# Mutating an antibody Fv against a MerR family regulator

The starting design is an antibody Fv that sits across helices and an adjoining loop of its target, a MerR family transcriptional regulator from Pseudomonadota.

Target sequence: MTQTQITWITGSVVEEEVHMSIVEISQATRAPEDLIMSWVSEGVLSPAGSSPEDWRFSGESLKRAKTAAHLTHDLELNTPGVALALDLLDEISRLRNQLVREKIV

Starting design: VH: QVQLQQSGGGSVKPGGSLKLSCSASGFPFLNRLLSWVRQTPEKRLEWVASMGSPGNFHYPDTVKGRFTISRDTVKNIVYLQMSSLRSEDTAMYYCVRRRMGKAYWGQGTTVTVSS VL: DVLLTQTPLSLPVSLGEQASISCRSSQSFSYKNSKYYLEWYLQKPGQSPKLLIYKASDRASGVPDRFSGSGSGTDFTLKISRVEAEDLGIYYCFQNWFLALTFGGGTKLEIK

In silico complex, binder last:
């Protein structure tokens, strides 16, 4: 509704302000909707909204979901494995950012 | 074998603060979903905080602004900082890690808020 | 917010009897595969809750097959085919379908 209109107005330049429905993120990732729901259940994705028909996913969620889809398909990970892999990737990014701040590399 | 060990409870007067700790063994708490759930004296279970992917913290309106969940990934500890405590916050507090088909609950930590 | 209503609140049984516990949601879990988000927990005296059933009907690891779950939409049921002493305690249904996570009010299973 309102957030969809805001996304529409600014979608071409405000890449991380995309507000996608579960159907839209499913189509964008080629992941079935029930797989998207399992990712939310495991904390891989954190949409706005109270129920699945009201969920709105950000552009950040889209990036995570594409990575989750690749892990699922290329490595045949189940959802807990995807969640762990994404947790480790997040920690690697944090550590790399910490190294950049503490040392000029 | 995942095990969750809790500490930090106690008695406090209304308006006071407490910080609960939940440490894990068996698997790191990196950016995994963890929740704090409380059990009232009437034996009702109420969710009070969740942490999932980085930057994603969720609270019900009843505690929003008063409770803060946080984590130390090096020590593998999750915290619940509680402030502006009220008598209705009196409960047994559990940390809970849920996965499809699995749930790990800490042993519980009692919080009592009374004058 | 979603309310989960459990009935009965107290369920006295004799050992070996069948027990049945109901959990009703104030809002339908109407989206596809919604059954995946209903769980049942048992809290034995002096212990933390433990997961029994997930996805409305799947038993967690180590849970005896005398426990079975069913239902969808707004109505869910936990059945215990032959109650044993170790089954006594408080049973809770739980939903994470709506992001405001909700527990039912509990059902105390006790010796008649």
């Amino acid at each position: 509704m309102t957030q969809t209109q805001i996304t529409w107005i600014t979608g071409s330049v405000v890449e991380e302000e995309v507000h996608m429905s579960i159907v839209e993120i499913s189509q964008a990732t080629r992941a079935p909707e029930d797989l998207i729901m399992s990712w939310v259940s495991e904390g891989v994705l954190s949409p706005a909204g109270s129920s699945p028909e009201d969920w709105r996913f950000s552009g950040e969620s889209l990036k995570r979901a594409k990575t989750a889809a690749h892990l699922t398909h290329d490595l045949e990970l189940n959802t807990p494995g995807v969640a762990l892999a994404l947790d480790l990737l997040d920690e690697i990014s944090r550590l790399r950012n910490q190294l950049v701040r503490e040392k000029i590399v | 074998q995942v095990q969750l060990q809790q500490s930090g409870g106690g008695s406090v007067k209304p308006g006071g603060s407490l910080k609960l700790s939940c440490s894990a063994s068996g698997f790191p708490f990196l950016n995994r979903l963890l929740s704090w759930v409380r059990q009232t004296p009437e034996k009702r279970l109420e969710w009070v905080a969740s942490m999932g992917s980085p930057g994603n913290f969720h609270y019900p309106d009843t505690v929003k602004g008063r409770f803060t969940i946080s984590r130390d990934t090096v020590k593998n500890i999750v915290y619940l900082q509680m402030s502006s405590l009220r008598s209705e916050d009196t409960a047994m507090y559990y940390c809970v890690r849920r996965r499809m088909g699995k749930a790990y609950w800490g042993q519980g930590t009692t919080v009592t808020v009374s004058s | 917010d979603v309310l989960l209503t459990q009935t009965p609140l107290s369920l006295p049984v004799s050992l070996g009897e069948q027990a049945s516990i109901s959990c009703r949601s104030s809002q339908s879990f109407s989206y596809k595969n919604s059954k995946y988000y209903l769980e049942w927990y048992l809290q034995k005296p002096g212990q933390s809750p433990k997961l029994l059933i997930y996805k409305a009907s799947d038993r967690a690891s180590g849970v005896p097959d005398r426990f079975s779950g069913s239902g969808s939409g707004t109505d869910f049921t936990l059945k215990i085919s032959r109650v044993e002493a170790e089954d006594l305690g408080i049973y809770y249904c739980f939903q994470n379908w709506f992001l405001a996570l909700t527990f039912g009010g509990g059902t105390k299973l006790e010796i008649k």

All structures and binding changes here come from computer prediction, with nothing measured at the bench. Numbering runs sequentially along each chain rather than by an antibody scheme. Binder residues carry VH or VL, and unprefixed residues are the target's.

VL Y31, VL Y37 and VL W97 gather around M37, while VL F98 rests on the loop at S50 and S51. VH L33, VH R99 and VH M100 meet the target around E42. Salt bridges join VL K32 to E33 and VH R32 to D87. This design is the first reference, the best so far, on which variants are built and against which they are judged.

1. What do VH R32E, VH S53D and VL L99A do together? Computed binding stays about level, so the reference stands. In a shifted pose, VH E32 trades the D87 salt bridge for one with R64, but lies near the like-charged D87 and D90. New backbone hydrogen bonds, VH D53 to S46 and VL A99 to S50, may offset that repulsion.

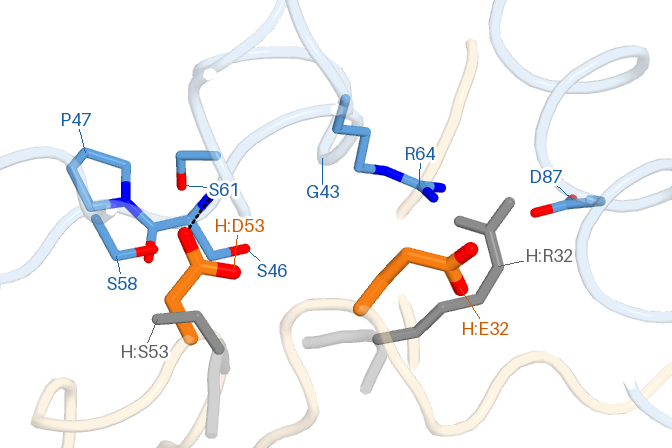
VH R32E and VH S53D near S46, R64 and D87, with the old binder overlaid on the new pose, old side chains gray, new ones orange and target residues blue. Dashes in these pictures mark polar contacts in a single prediction; a bond that most other predictions lack is treated as absent in the text.

2. How do VH P54N and VL L99M fare? The predicted effect is roughly neutral, and neither is kept. VH N54 gives up the proline's packing on D90 and only grazes R64, while VL M99, like the leucine, hardly reaches the target.

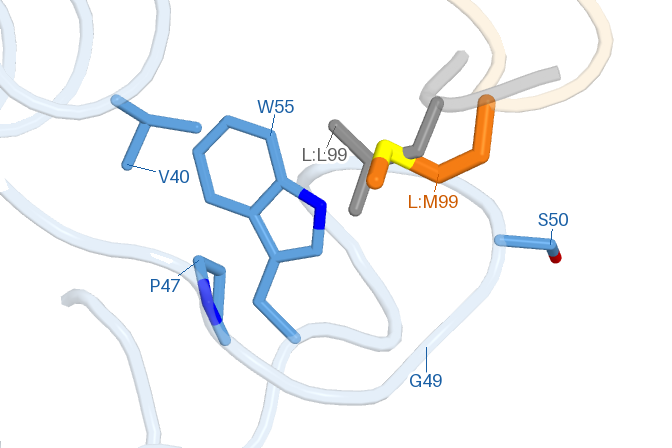
VL L99M beside P47, G49 and S50.

3. What follows from VH P54Y, VL N96D and VL W97H? The variant is a poorer predicted binder. It cannot be placed reliably, so its contacts are unknown. Removing the broad tryptophan ring from M37 and P52 is one plausible cost.

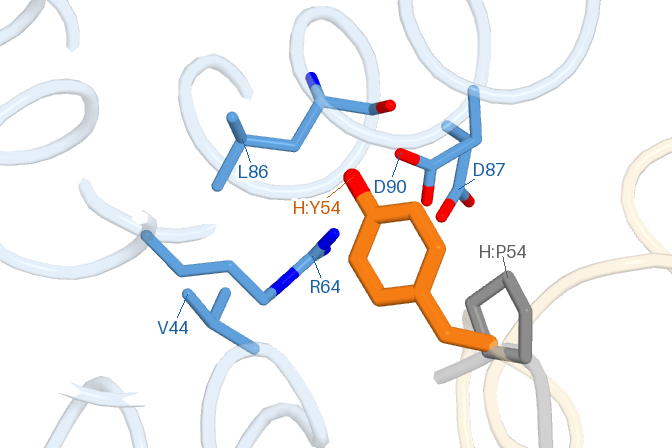
VH P54Y near R64, D87 and D90, with the variant overlaid on the earlier pose.

4. What about VH L33I, VH R99G and VL F98Y? Computed binding goes up, and this variant becomes the reference. The pose shifts: VL Y98 lies against V40, S46, P47 and W55 and hydrogen-bonds to the P47 backbone, suiting a ring with a polar tip. VH I33 covers S41 and G43, while VH G99 gives up most contact with E42. No single mutation can take the credit.

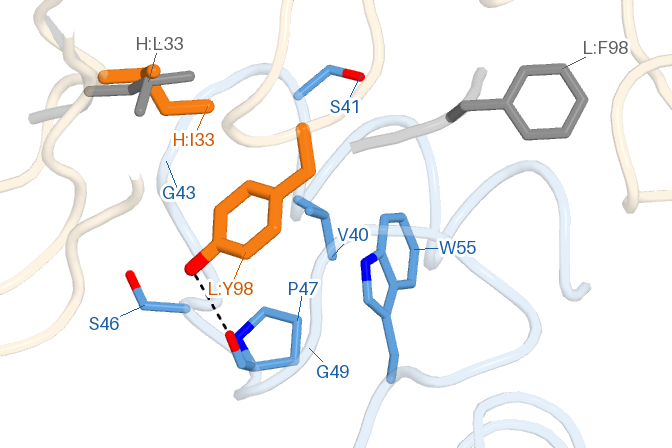
VL F98Y and VH L33I among V40, S41, G43, P47 and W55, with the old binder overlaid on the new pose.

5. How does the design respond to VH S53Y, VL Y31H and VL Y36F? They are predicted to impair binding. The old side chains hydrogen-bond to S46, E33 and D34 respectively, and those bonds disappear. New contacts, VH Y53 with R64 and VL H31 with E53, apparently fail to compensate.

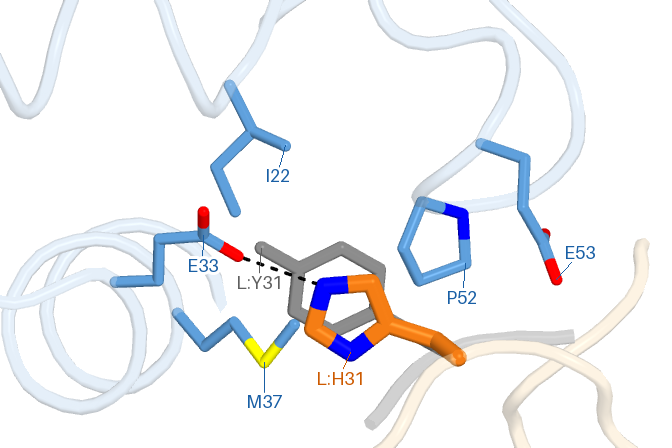
VL Y31H with I22, E33, M37 and E53.

6. Do VH N31S, VH N56F and VL Y37W change anything? Predicted binding is much the same, and the reference stays. The larger rings extend their packing, VH F56 to P47 and VL W37 to S41. Perhaps balancing this, VH S31 bonds to D87 but not D90, and VL Y31 loses its bond to E33.

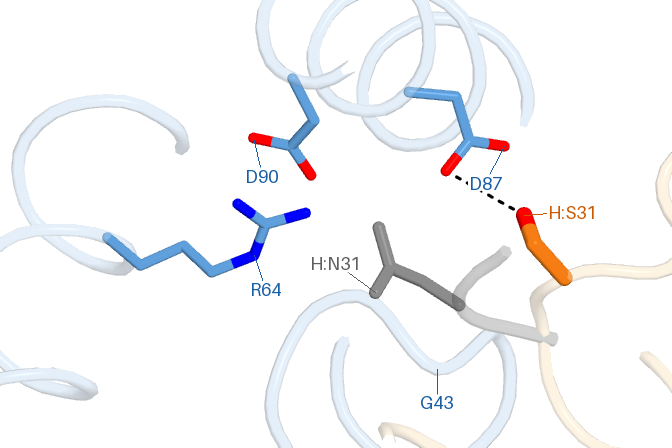
VH N31S near D87 and D90.

7. What happens with VL Y36E and VL Y98R? The predicted effect is negative. The tyrosines lie on D34 and M37 and on the patch around P47, whereas neither charged replacement holds a stable contact. The pose moves, and VH R32 loses its salt bridge. Charged side chains seem poor substitutes for rings on these partly nonpolar surfaces.

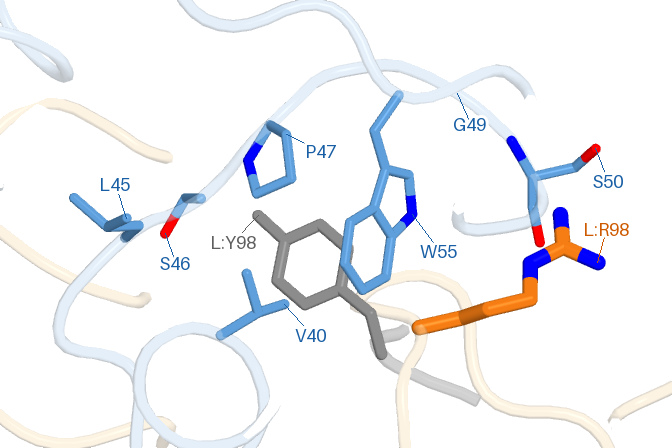
VL Y98R beside V40, S46, P47 and W55.

8. Where do VH N56L, VH R97G and VH G99R lead? Computed binding goes down. The contacts explain little: VH L56 still meets S46, VH position 97 has no lasting contact either way, and VH R99 only brushes E42. Nearby, VH M100 does come away from S38.

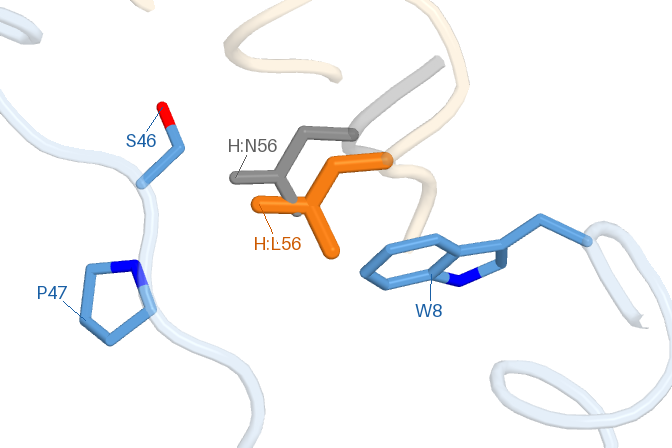
VH N56L near W8, S46 and P47, with the old binder overlaid on the new pose.

9. What comes of VH I33V, VL S30L and VL Y98R? This is a far poorer predicted binder, with no dependable pose. The mutations shorten the side chain on S41 and G43 and remove the ring near P47. VL Y98R again accompanies a loss, though it is never tested alone.

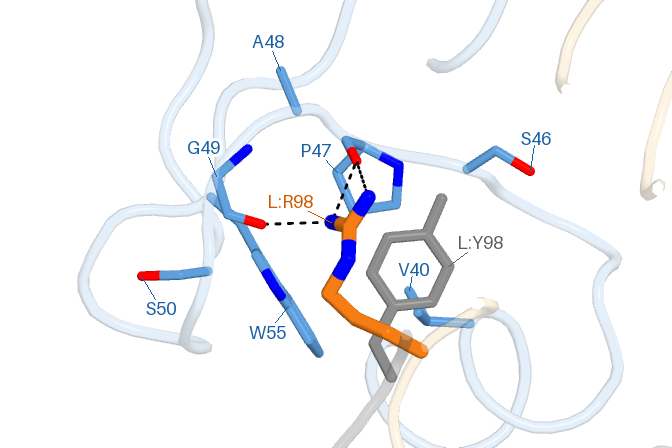
VL Y98R with V40, P47, A48 and W55.

10. How do VH N31G and VH G99F compare with the reference? The pair is predicted to impair binding. VH G31 lacks the asparagine's hydrogen bonds to D87 and D90. VH F99 gains packing on E42 and P80, but the pose shifts, separating VH M100 from S38 and VL Y98 from V40.

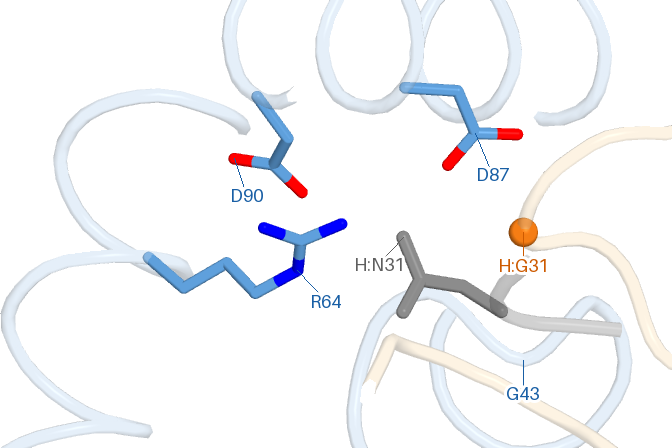
VH N31G near R64, D87 and D90.

11. What is the effect of VH R32G with VL Y31N? Computed binding goes down sharply, and no trustworthy pose emerges. The arginine that pairs with D87 is gone, as is the tyrosine spanning I22, E33, M37 and P52. Weakening both ends of the interface together may explain the size of the drop.

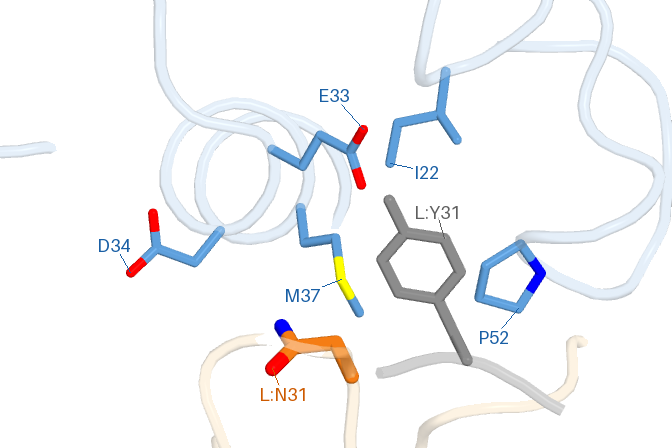
VL Y31N near I22, E33, M37 and P52, with the variant overlaid on the earlier pose.

12. What if VH R32H comes with VH S53R? The predicted effect is negative. Histidine does not maintain the D87 salt bridge. VH R53 forms one with D90, but also brings its positive charge close to R64, which may cancel the benefit.

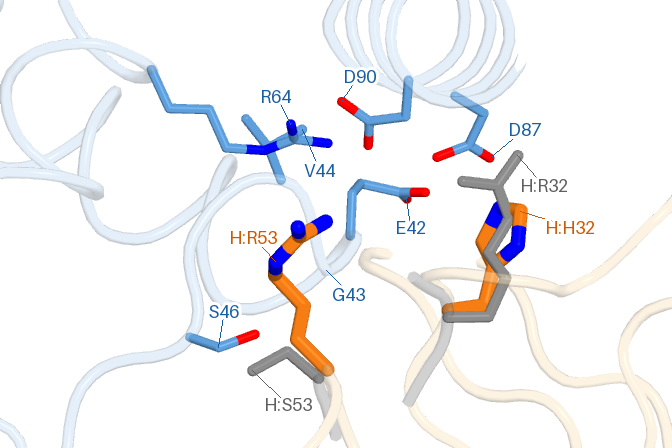
VH S53R and VH R32H among S46, R64, D87 and D90.

13. How do VH R32Y and VL Y98L perform? They are predicted to impair binding severely, leaving the pose uncertain. Tyrosine cannot supply a charge for D87, and leucine has neither the ring nor the hydroxyl used around P47. Either loss could contribute.

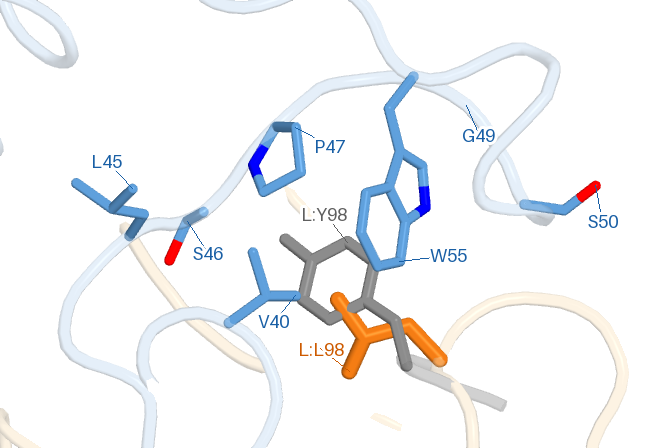
VL Y98L near V40, P47 and W55, with the variant overlaid on the earlier pose.

14. What do VH M100L and VL Y37F bring? The predicted effect is positive, and both pass into a new reference. VH L100 keeps the backbone hydrogen bond to E42 and spreads its packing from S38 to S41 and E42. VL F37 stays on M37 and also reaches P52 and W55. A closer nonpolar fit is the likely reason.

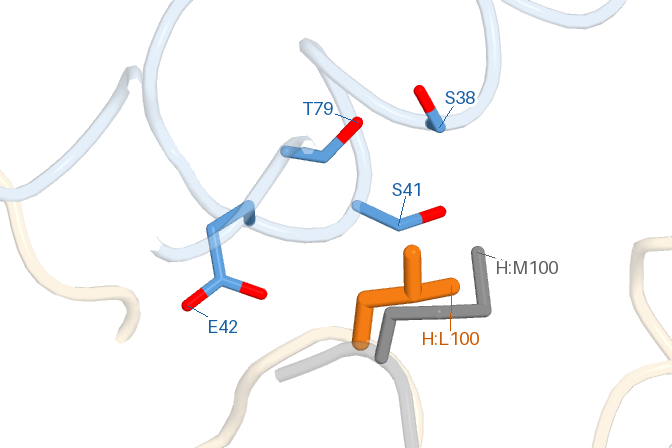
VH M100L beside S38, S41 and E42.

15. What results from VH I33E and VH S53N? Computed binding goes down. VH E33 exchanges packing on S41 and G43 for a backbone hydrogen bond with G43, and VH N53 loses the serine's bond to S46. The pose also shifts, drawing VL Y98 off W55.

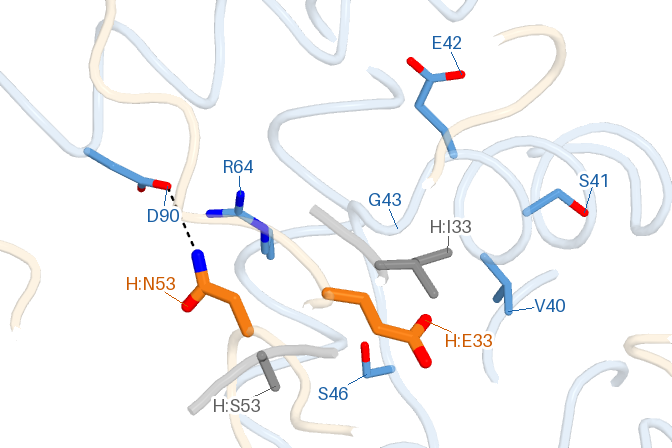
VH I33E and VH S53N near S41, G43 and S46.

16. How does a variant with VL Y36F, VL N96R and VL Y98H fare? It is a better predicted binder and becomes the reference. VL R96 hydrogen-bonds to the S41 backbone, where asparagine makes no lasting contact. VL H98 leaves the P47 patch for S50, and VL L99 gains packing and a backbone hydrogen bond there. VL F36 stays on M37 without the tyrosine's bond to S38. The gains appear to outweigh the losses.

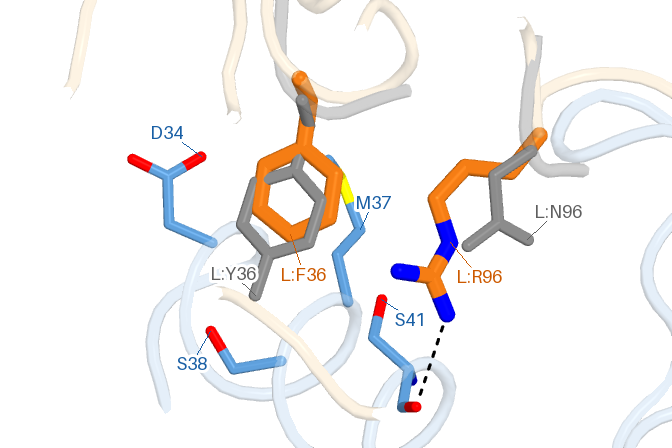
VL Y36F and VL N96R with D34, M37, S38 and S41.

The best design overall is variant 16, which carries VH L33I, VH R99G, VH M100L, VL Y36F, VL Y37F, VL N96R and VL F98H relative to the start. It is a far better predicted binder than the starting design, although confidence in its modelled interface is moderate.

Final design: VH: QVQLQQSGGGSVKPGGSLKLSCSASGFPFLNRILSWVRQTPEKRLEWVASMGSPGNFHYPDTVKGRFTISRDTVKNIVYLQMSSLRSEDTAMYYCVRRGLGKAYWGQGTTVTVSS VL: DVLLTQTPLSLPVSLGEQASISCRSSQSFSYKNSKFFLEWYLQKPGQSPKLLIYKASDRASGVPDRFSGSGSGTDFTLKISRVEAEDLGIYYCFQRWHLALTFGGGTKLEIK

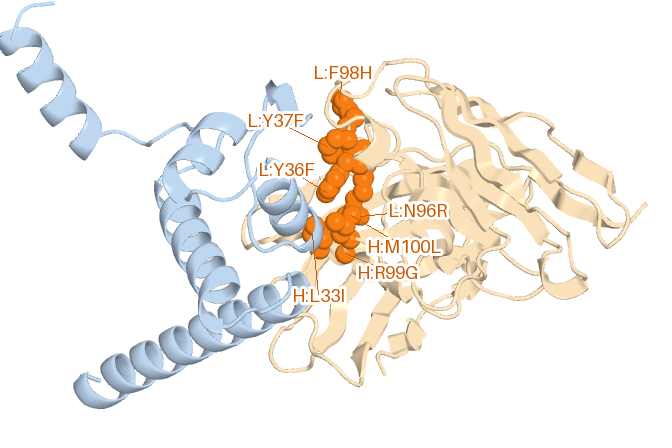
The whole final complex, with the target pale blue, the binder pale orange and side chains that differ from the start as orange spheres.

What does this target want from a binder? Because the mutations always come in groups, preferences at single positions are inferences. Around M37 and P52, the predictions favor aromatic cover from VL F36, VL F37 and VL W97. From S38 to G43, they favor the branched nonpolar VH I33 and VH L100, with a small VH G99 alongside and the long VL R96 reaching the S41 backbone. On the target's loop, they favor a small hydroxyl at VH S53 for S46, a backbone pairing of VL L99 with S50, and a polar ring, tyrosine or histidine, at VL position 98. At the edges, the positive VL K32 and VH R32 match E33 and D87.

The predictions argue against arginine or leucine at VL position 98, bulk at VH position 99, and valine or glutamate at VH position 33. Replacing VL Y31 also accompanies losses, although it is not among the final design's main contacts. VH R32 is best kept: the only variant that replaces it without a predicted loss shifts its pose and finds another salt bridge.